# An antibody interface with a HARE-type helix-turn-helix domain

The target is an HTH HARE-type domain-containing protein from Mucilaginibacter, and the sequence used here may represent one domain of it. The binder is an antibody Fv.

Target sequence: MTHEQVIATLKTIADTGKPAGISKEDLQSLRGYNLIAPAEDEKTKAPGFALTKKGRVMLKANSK

Starting design: VH: EVQLVQSGAEVKKPGESLRISCKGSGYTFTDHFITWVRQMPGKGLEWMGRIFPGSGTTNYSPSFQGHVTISADKSISTAYLQWSSLKASDTAMYYCARYDLLTPEVKEYWGQGTLVTVSS VL: DIQMTQSPSSLSASVGDRVTITCRASQSDDIVVNWYQQKPGKAPKLLIYADDTLLSGVPSRFSGSGSGTDFTLTISSLQPEDFATYYCQQGGLSPTSTFGQGTKVEIK

Here is the predicted structure of the unmutated complex.
């Protein structure tokens, strides 16, 4: 993944809580670096992902 | 049941080629990285590289870049580690491994290892 | 790339002892550290993922901590089955990884 792809992906997950349009390869890469973790959607109870603290810090540092 | 089954032990001479295999079963082979790890006799673990079989994406440790080839045949759920010209220093145990990073509980699976002996 | 230096290379301890193993990364970049146990003749076993997350089925006497360049595996009360070699493994922004050289824990 490029840096730009990482940031865009983190934003999508932060906004939706879902891995929609994100490959399993990229999800595993992001989890391997501790930027995301599995999380349950609060409304639907469906499986998804959320940013870790590290992922939130990285996204904030790269938002303008 | 997730299993990684590696090919059998090899006895080779320097300069010979070799391909060893790691067959995955009990899961969707194309959905997970396969990692190769070397352990020389009496020594520690060395991360060699990985492949994502679904895309063919490979990543090598700088120590192994250009020395080995990692590949996969997704039609038979098998990953490969390959040398074009073996050296005596390639004598080691070779493991394949995968992690399940898509579920809340991280899980890991290792092959049984392939012992490669390279001697004159 | 990033080198991981484990300390000590080996140690002798008694059942019940508190054991601490450290890994230091050669660079201060953000990294993730995993910890493995390996017994003779066996494949390695993952104990701790992403610095401090204990895998299911791993005894609670194992814990991981650290950040930046310094990471620690602690065994709060060593048991007979804990005599093994332990490895740290780093992951980072790079898609590649490295193991530390290992720490052999032996019976005193």
């Amino acid at each position: 993944m490029t840096h730009e792809q990482v940031i865009a992906t983190l934003k999508t997950i932060a906004d939706t809580g879902k891995p929609a349009g994100i490959s399993k390869e990229d999800l595993q890469s992001l989890r391997g670096y501790n930027l995301i973790a599995p999380a349950e959607d609060e409304k639907t109870k469906a499986p998804g992902f959320a940013l870790t603290k590290k992922g939130r810090v990285m996204l904030k540092a790269n938002s303008k | 049941e997730v299993q990684l089954v590696q090919s059998g032990a090899e006895v080779k001479k320097p300069g010979e080629s070799l391909r060893i295999s790691c067959k995955g079963s009990g899961y969707t082979f194309t959905d997970h990285f396969i990692t190769w790890v070397r352990q020389m006799p009496g020594k520690g673990l060395e991360w060699m590289g990985r492949i994502f079989p679904g895309s063919g994406t490979t990543n090598y440790s700088p120590s192994f870049q250009g020395h080995v080839t990692i590949s996969a045949d997704k039609s038979i759920s098998t990953a490969y580690l390959q040398w074009s010209s073996l050296k005596a220093s390639d004598t080691a145990m070779y493991y394949c491994a995968r992690y399940d990073l898509l579920t809340p509980e991280v899980k890991e699976y290792w092959g049984q290892g392939t012992l490669v002996t390279v001697s004159s | 790339d990033i080198q991981m230096t484990q300390s000590p290379s080996s140690l002798s301890a008694s059942v019940g002892d508190r054991v601490t193993i450290t890994c230091r990364a050669s660079q201060s970049d953000d990294i993730v550290v995993n910890w493995y146990q390996q017994k003779p003749g066996k494949a390695p076993k993952l104990l701790i993922y992403a610095d401090d997350t204990l895998l299911s089925g791993v005894p609670s006497r194992f814990s991981g901590s650290g950040s930046g360049t310094d990471f620690t595996l602690t065994i709060s009360s060593l048991q007979p089955e804990d005599f093994a070699t332990y490895y740290c493994q780093q992951g980072g922004l790079s898609p590649t990884s490295t193991f530390g050289q290992g720490t052999k824990v032996e019976i005193k």

The site centres on a helical stretch from Lys24 to Tyr33, together with Asn34 in the following loop and Pro38 on a strand. Heavy- and light-chain residues carry the prefixes H: and L: and are numbered sequentially along each chain; unprefixed residues belong to the target. All structures and outcomes come from computational prediction, and none has been measured experimentally. Each variant is built on and compared with the baseline, the best design up to that point.

## The light-chain edge and CDR-H3

Mutating L:Ala50 to Asn in CDR-L2 is predicted to be helpful. Both side chains rest against Asn34, and neighbouring L:Tyr49 loses its hydrogen bond to the Arg31 backbone. An amide may suit this polar spot, although the contacts do not explain the gain. This variant becomes the baseline.

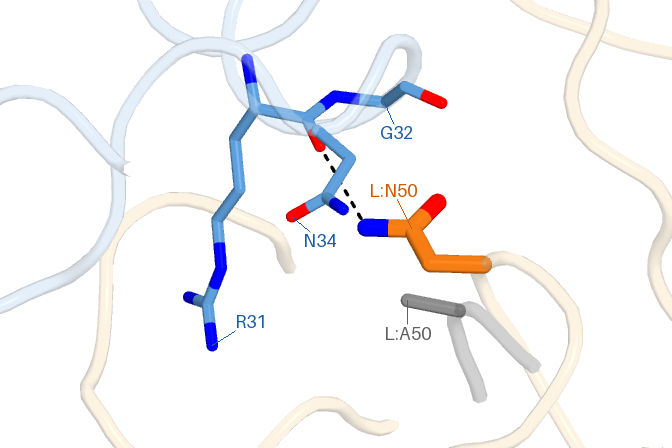
L:Ala50 to Asn near Arg31, Gly32 and Asn34, with the old side chain in gray, the new one in orange and target residues in blue. Each close-up shows one of several predicted models, with close polar atoms joined by dashes; the description keeps to bonds found in a majority of the models.

With H:Leu101 to Phe and H:Leu102 to Val, both in CDR-H3, predicted binding is greatly reduced. H:Phe101 extends its contact from Gln28 to Leu27 and Arg31, but H:Val102 gives up the leucine's hold on Lys24, Leu27 and Gln28 and only grazes Pro38. Valine may be too short to reach the helix, though the two effects cannot be separated.

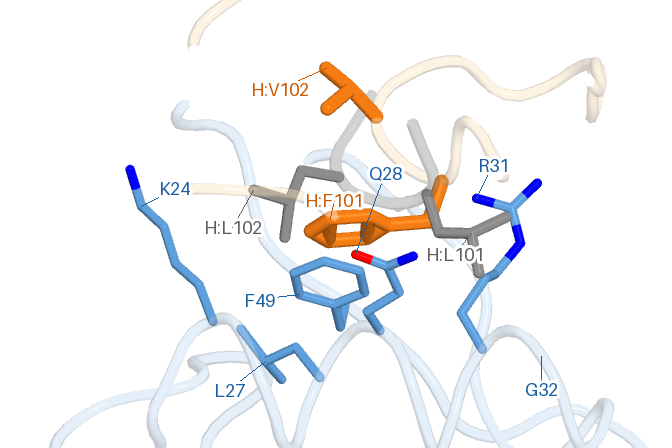
H:Leu101 to Phe and H:Leu102 to Val beside Lys24, Leu27, Gln28 and Arg31.

The combination of H:Leu101 to Val, H:Thr103 to Glu and L:Asp29 to Thr is predicted to be harmful. Both new heavy-chain residues keep their backbone hydrogen bonds to Arg31, and L:29 remains without a lasting target contact. However, H:Pro104 loses its backbone bond to Arg31 and H:His32 its bond to Gln28, suggesting that the loops sit less well.

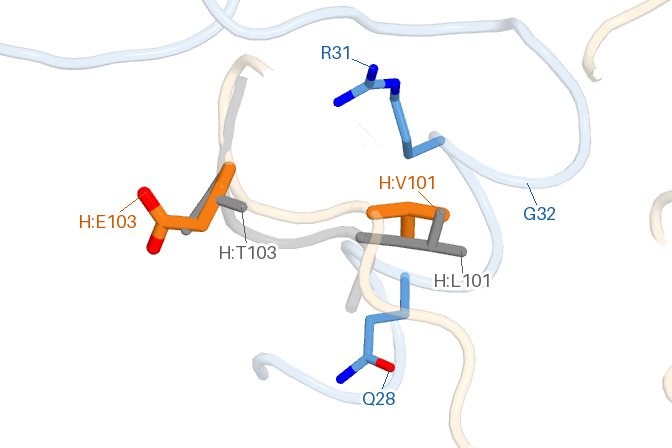
H:Leu101 to Val and H:Thr103 to Glu near Gln28, Arg31 and Gly32.

Predicted binding falls steeply with H:Leu102 to Ile and L:Val32 to Met. Of the leucine's partners, isoleucine retains only Gln28, while the methionine leaves Tyr33 and merely brushes Gly32 and Asn34. The H:His32 bond to Gln28 also disappears. Branching next to the backbone may fit H:102 poorly, but the lost Tyr33 packing could matter as much.

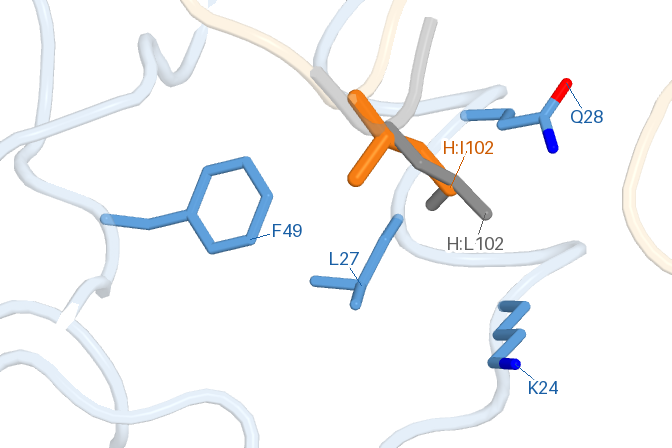
H:Leu102 to Ile alongside Lys24, Leu27, Gln28 and Phe49.

## Around Lys24, Glu25 and Gln28

Changing H:Thr57 to Arg and H:Tyr99 to Leu improves predicted binding. In CDR-H2, the threonine's hydrogen bond to Glu25 becomes a salt bridge, whereas H:99 stays at the margin of Gln28. The charge pair is the likelier explanation, although it is not tested alone. Both mutations enter the baseline.

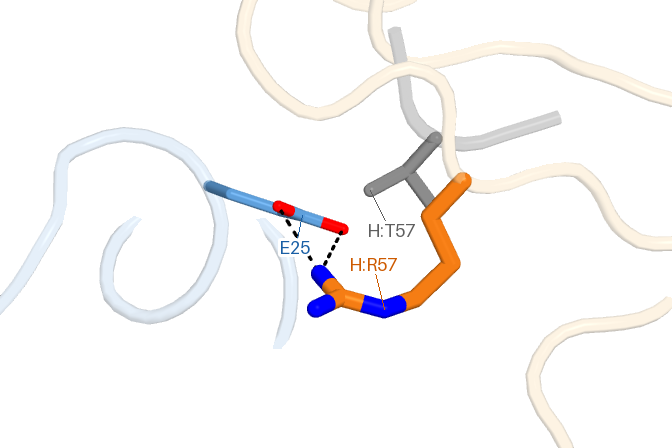
H:Thr57 to Arg next to Glu25.

H:Leu99 to Ile is predicted to be harmless, with binding essentially unchanged. Either isomer makes only slight contact with Gln28, so the difference in branching probably matters little. The baseline keeps leucine.

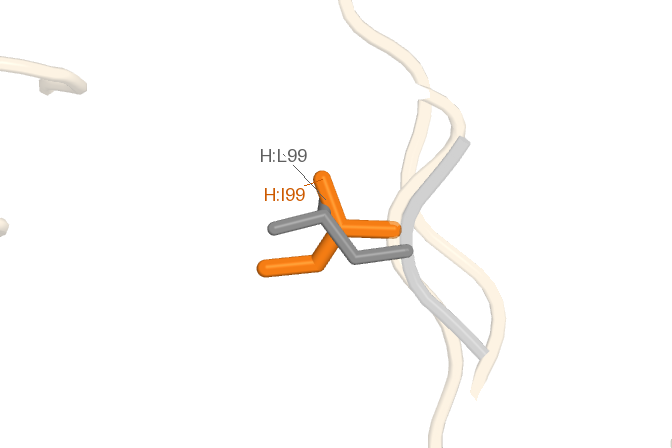
H:Leu99 to Ile, with no target residue near enough to be drawn.

A variant carrying H:Phe33 to Tyr, H:Arg57 to Ser and L:Asn50 to Ala is predicted to be very harmful. The tyrosine stays against Glu25 and gains a hydrogen bond to Ser29, but loses its packing with Gln28. Serine reduces the Glu25 salt bridge to a hydrogen bond, and alanine removes a bond that L:Asn50 makes to the Arg31 backbone in the current baseline. The new bond apparently cannot offset these losses.

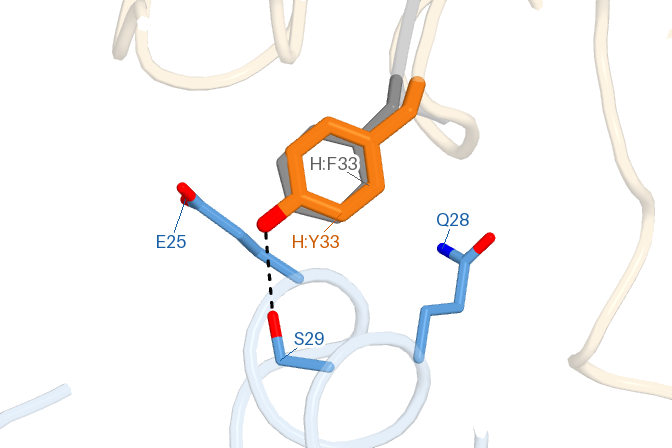
H:Phe33 to Tyr with Glu25, Gln28 and Ser29.

H:Ser55 to Leu, together with L:Ser94 to Asp, sharply reduces predicted binding. The serine hydroxyl donates a hydrogen bond to Glu25, which a hydrocarbon side chain cannot do, and leucine hardly meets that residue. L:94 has no persistent target contact in either form, making the lost bond the more plausible cause.

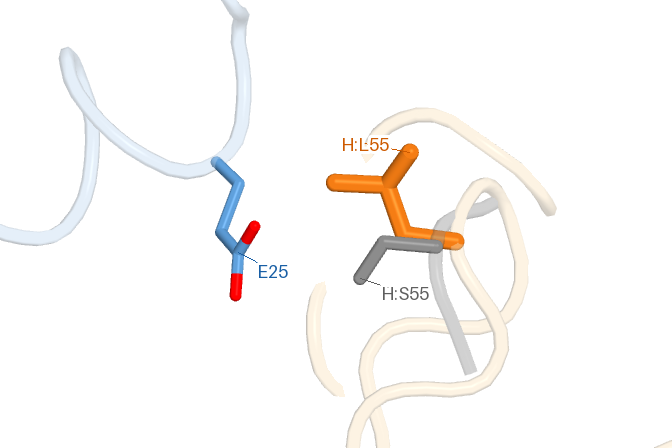
H:Ser55 to Leu beside Glu25.

On its own, H:Asp31 to Tyr in CDR-H1 is predicted to be harmful. Tyrosine preserves the packing against Lys24 and the backbone hydrogen bond to Gln28, but cannot form the salt bridge with the lysine. The negative charge therefore appears to contribute something that a larger surface does not replace.

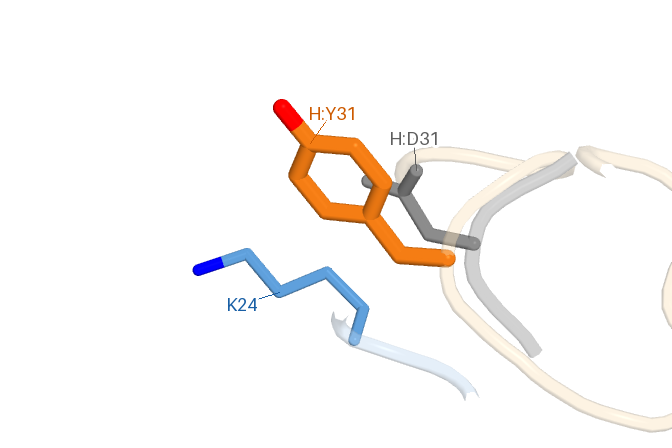
H:Asp31 to Tyr next to Lys24.

The single mutation H:Phe52 to Leu causes a large drop in predicted binding. The phenyl ring lies against Lys24 and Glu25, and without it the model cannot place the antibody reliably. A broad, flat ring probably covers the aliphatic parts of these long side chains better than leucine can.

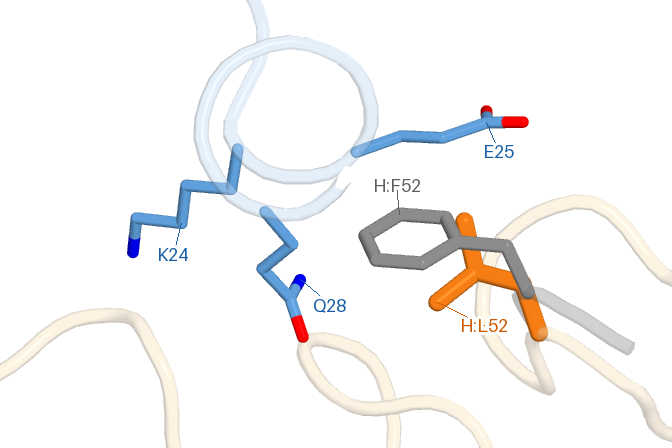
H:Phe52 to Leu near Lys24, Glu25 and Gln28.

For H:Phe52 to Ile with L:Gly92 to Gln, predicted binding is again much reduced. Isoleucine reaches Glu25 but not Lys24, and nearby H:Ser55 loses its bond to Glu25. L:92 only skims Tyr33 before and after, so the result is consistent with a need for the ring at H:52.

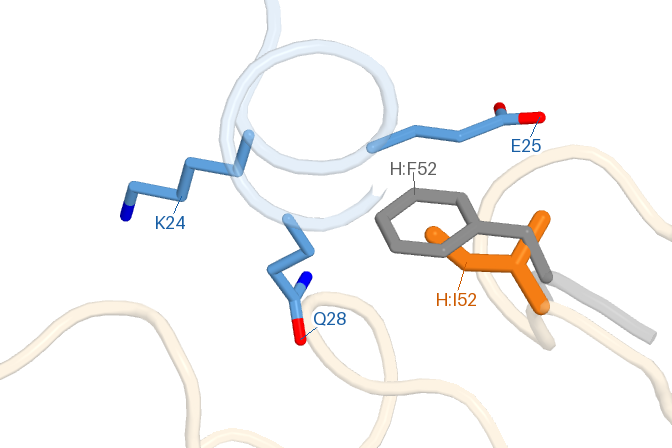
H:Phe52 to Ile near Lys24, Glu25 and Gln28.

## The Arg31 region and the flanks of the site

Within CDR-H3, the set H:Leu101 to Thr, H:Leu102 to Tyr and H:Val106 to Gln is predicted to be strongly harmful. Threonine keeps only faint contact with Gln28 and Arg31, tyrosine moves from Lys24 and Gln28 to Arg31 and Gly32, and H:106 remains peripheral. H:101, H:Thr103 and H:Pro104 all lose their backbone bonds to Arg31. The loop appears displaced, and gains elsewhere, such as L:Val32 meeting Lys54, do not compensate.

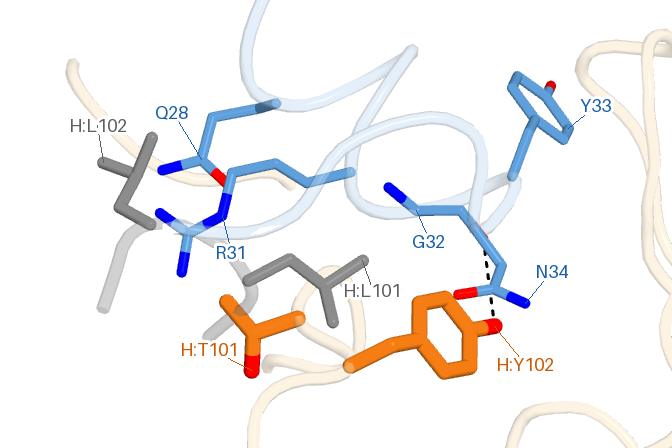
H:Leu102 to Tyr and H:Leu101 to Thr near Gln28, Arg31 and Gly32, with the old binder laid onto the new pose.

Pairing H:Phe33 to Leu with H:Leu101 to Tyr lowers predicted binding substantially. Where the H:33 ring covers Glu25 and Gln28, leucine scarcely reaches Gln28. H:Tyr101 adds contact with Gly32, but the H:His32 bond to Gln28, the L:Asn50 bond to Arg31 and the H:Pro104 contact with Pro38 vanish. Either the missing ring or the added bulk could be responsible.

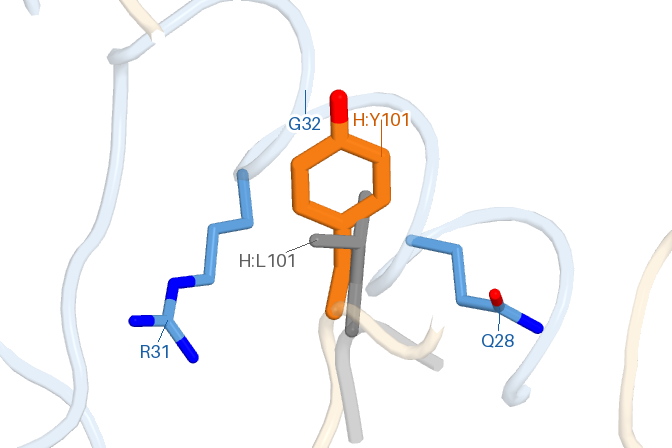
H:Leu101 to Tyr beside Gln28, Arg31 and Gly32.

H:Arg57 to Tyr and L:Asp30 to Tyr are together predicted to do considerable harm. H:Tyr57 lies against Glu25 and bonds to the Met1 backbone, but the salt bridge is gone. L:30 trades a marginal contact with Lys54 for one with Met58. Although L:Asp51 gains a salt bridge with Lys54, the result fits a preference for positive charge opposite Glu25.

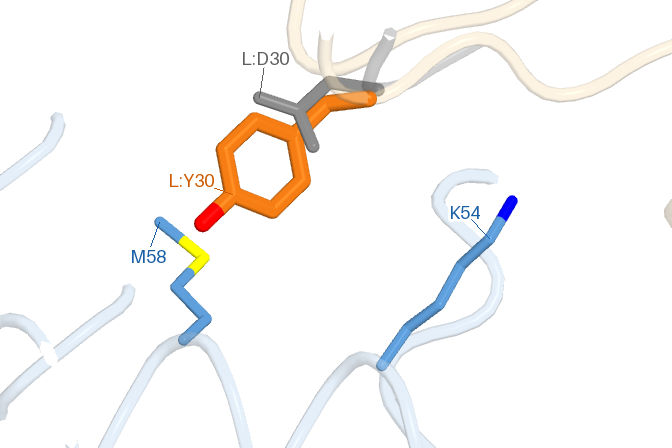
L:Asp30 to Tyr near Lys54 and Met58.

With H:Phe52 to Leu, H:Ser55 to Gly and L:Gly92 to Tyr, predicted binding is severely reduced. No dependable pose emerges, so the new contacts cannot be read. The variant removes both the ring over Lys24 and Glu25 and a hydroxyl bonded to Glu25, and the H:52 mutation alone has a similar effect.

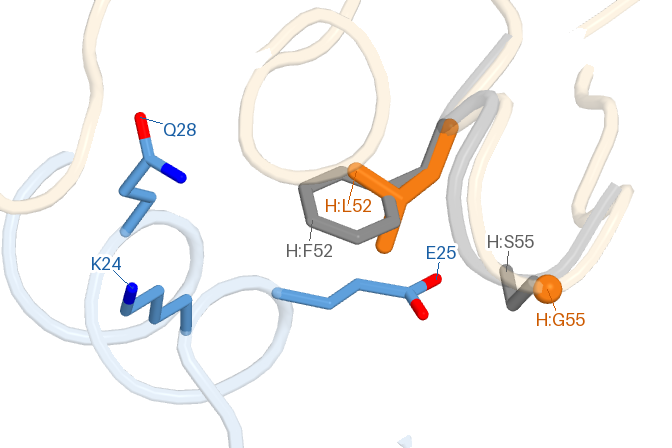
H:Phe52 to Leu and H:Ser55 to Gly near Lys24, Glu25 and Gln28, with the variant laid onto the earlier design's pose.

H:Val106 to Pro with L:Gly92 to Lys leaves predicted binding about unchanged. Proline sits more closely against Arg31 than valine does, while L:92 stays at the fringe of Tyr33. The H:Pro104 contact with Pro38 and the L:Asn50 bond to Arg31 are lost, perhaps cancelling any gain. Neither mutation is kept.

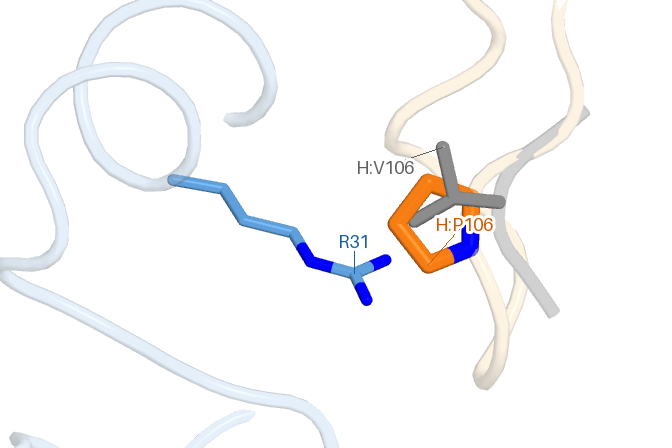
H:Val106 to Pro beside Arg31.

The combination of H:Arg50 to Lys, L:Gly91 to Asn and L:Pro95 to Ser is predicted to be helpful. H:50 gives up a slight contact with Ser29, and L:Asn91 comes just within reach of Gly32. In CDR-L3, L:Ser95 forms a hydrogen bond with Tyr33, where proline has no steady contact, and L:Ile31 gains a backbone bond to Lys54. These bonds plausibly explain the gain, though no single mutation can be credited. All three are carried forward.

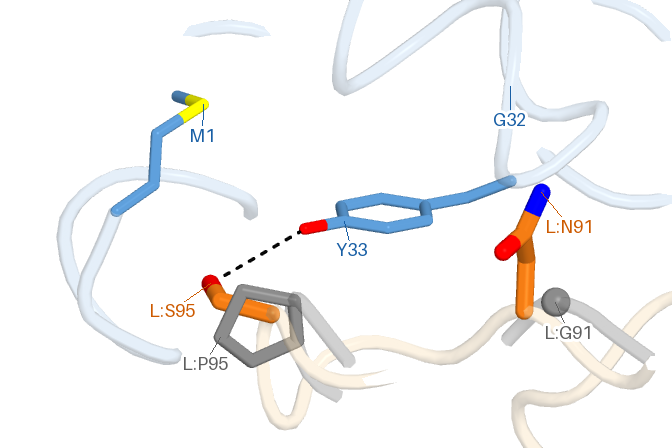
L:Gly91 to Asn and L:Pro95 to Ser near Met1, Gly32 and Tyr33.

## The resulting design

The best design overall combines H:Arg50 to Lys, H:Thr57 to Arg, H:Tyr99 to Leu, L:Ala50 to Asn, L:Gly91 to Asn and L:Pro95 to Ser. Its predicted binding is far better than that of the starting design, and its interface is modelled with confidence.

Final design: VH: EVQLVQSGAEVKKPGESLRISCKGSGYTFTDHFITWVRQMPGKGLEWMGKIFPGSGRTNYSPSFQGHVTISADKSISTAYLQWSSLKASDTAMYYCARLDLLTPEVKEYWGQGTLVTVSS VL: DIQMTQSPSSLSASVGDRVTITCRASQSDDIVVNWYQQKPGKAPKLLIYNDDTLLSGVPSRFSGSGSGTDFTLTISSLQPEDFATYYCQQNGLSSTSTFGQGTKVEIK

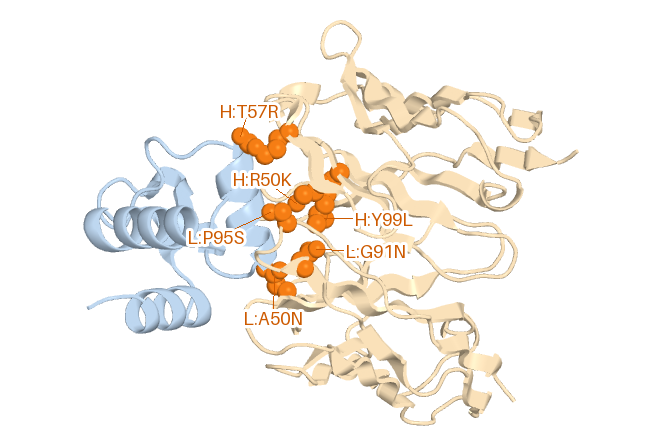
The whole final complex, with the target in pale blue, the binder in pale orange and side chains that differ from the start as orange spheres.

## What the target wants from a binder

At Lys24 and Glu25, the predictions favor a phenyl ring surrounded by complementary polar groups: Phe at H:52, an acid at H:31 facing the lysine, and a hydroxyl at H:55 and Arg at H:57 facing the glutamate. The evidence is most direct for H:52 and H:31, which are each mutated alone.

Along Gln28 and Arg31, they favor keeping H:Phe33, H:Leu101 and H:Leu102, with the CDR-H3 backbone bonded to Arg31. Every variant replacing one of these residues is predicted to bind worse, although each carries other mutations too. Around Tyr33 and Asn34, the preferred arrangement combines nonpolar contact from L:Val32 and L:Leu93 with small polar side chains at L:50 and L:95. The peripheral positions H:99, H:106 and L:92 tolerate at least some change.

The predictions argue against aliphatic replacements for the H:52 ring, against exchanging the charged or hydroxyl partners of Lys24 and Glu25 for hydrophobic bulk, and against reshaping the CDR-H3 leucines, even where a new side chain touches more of the target.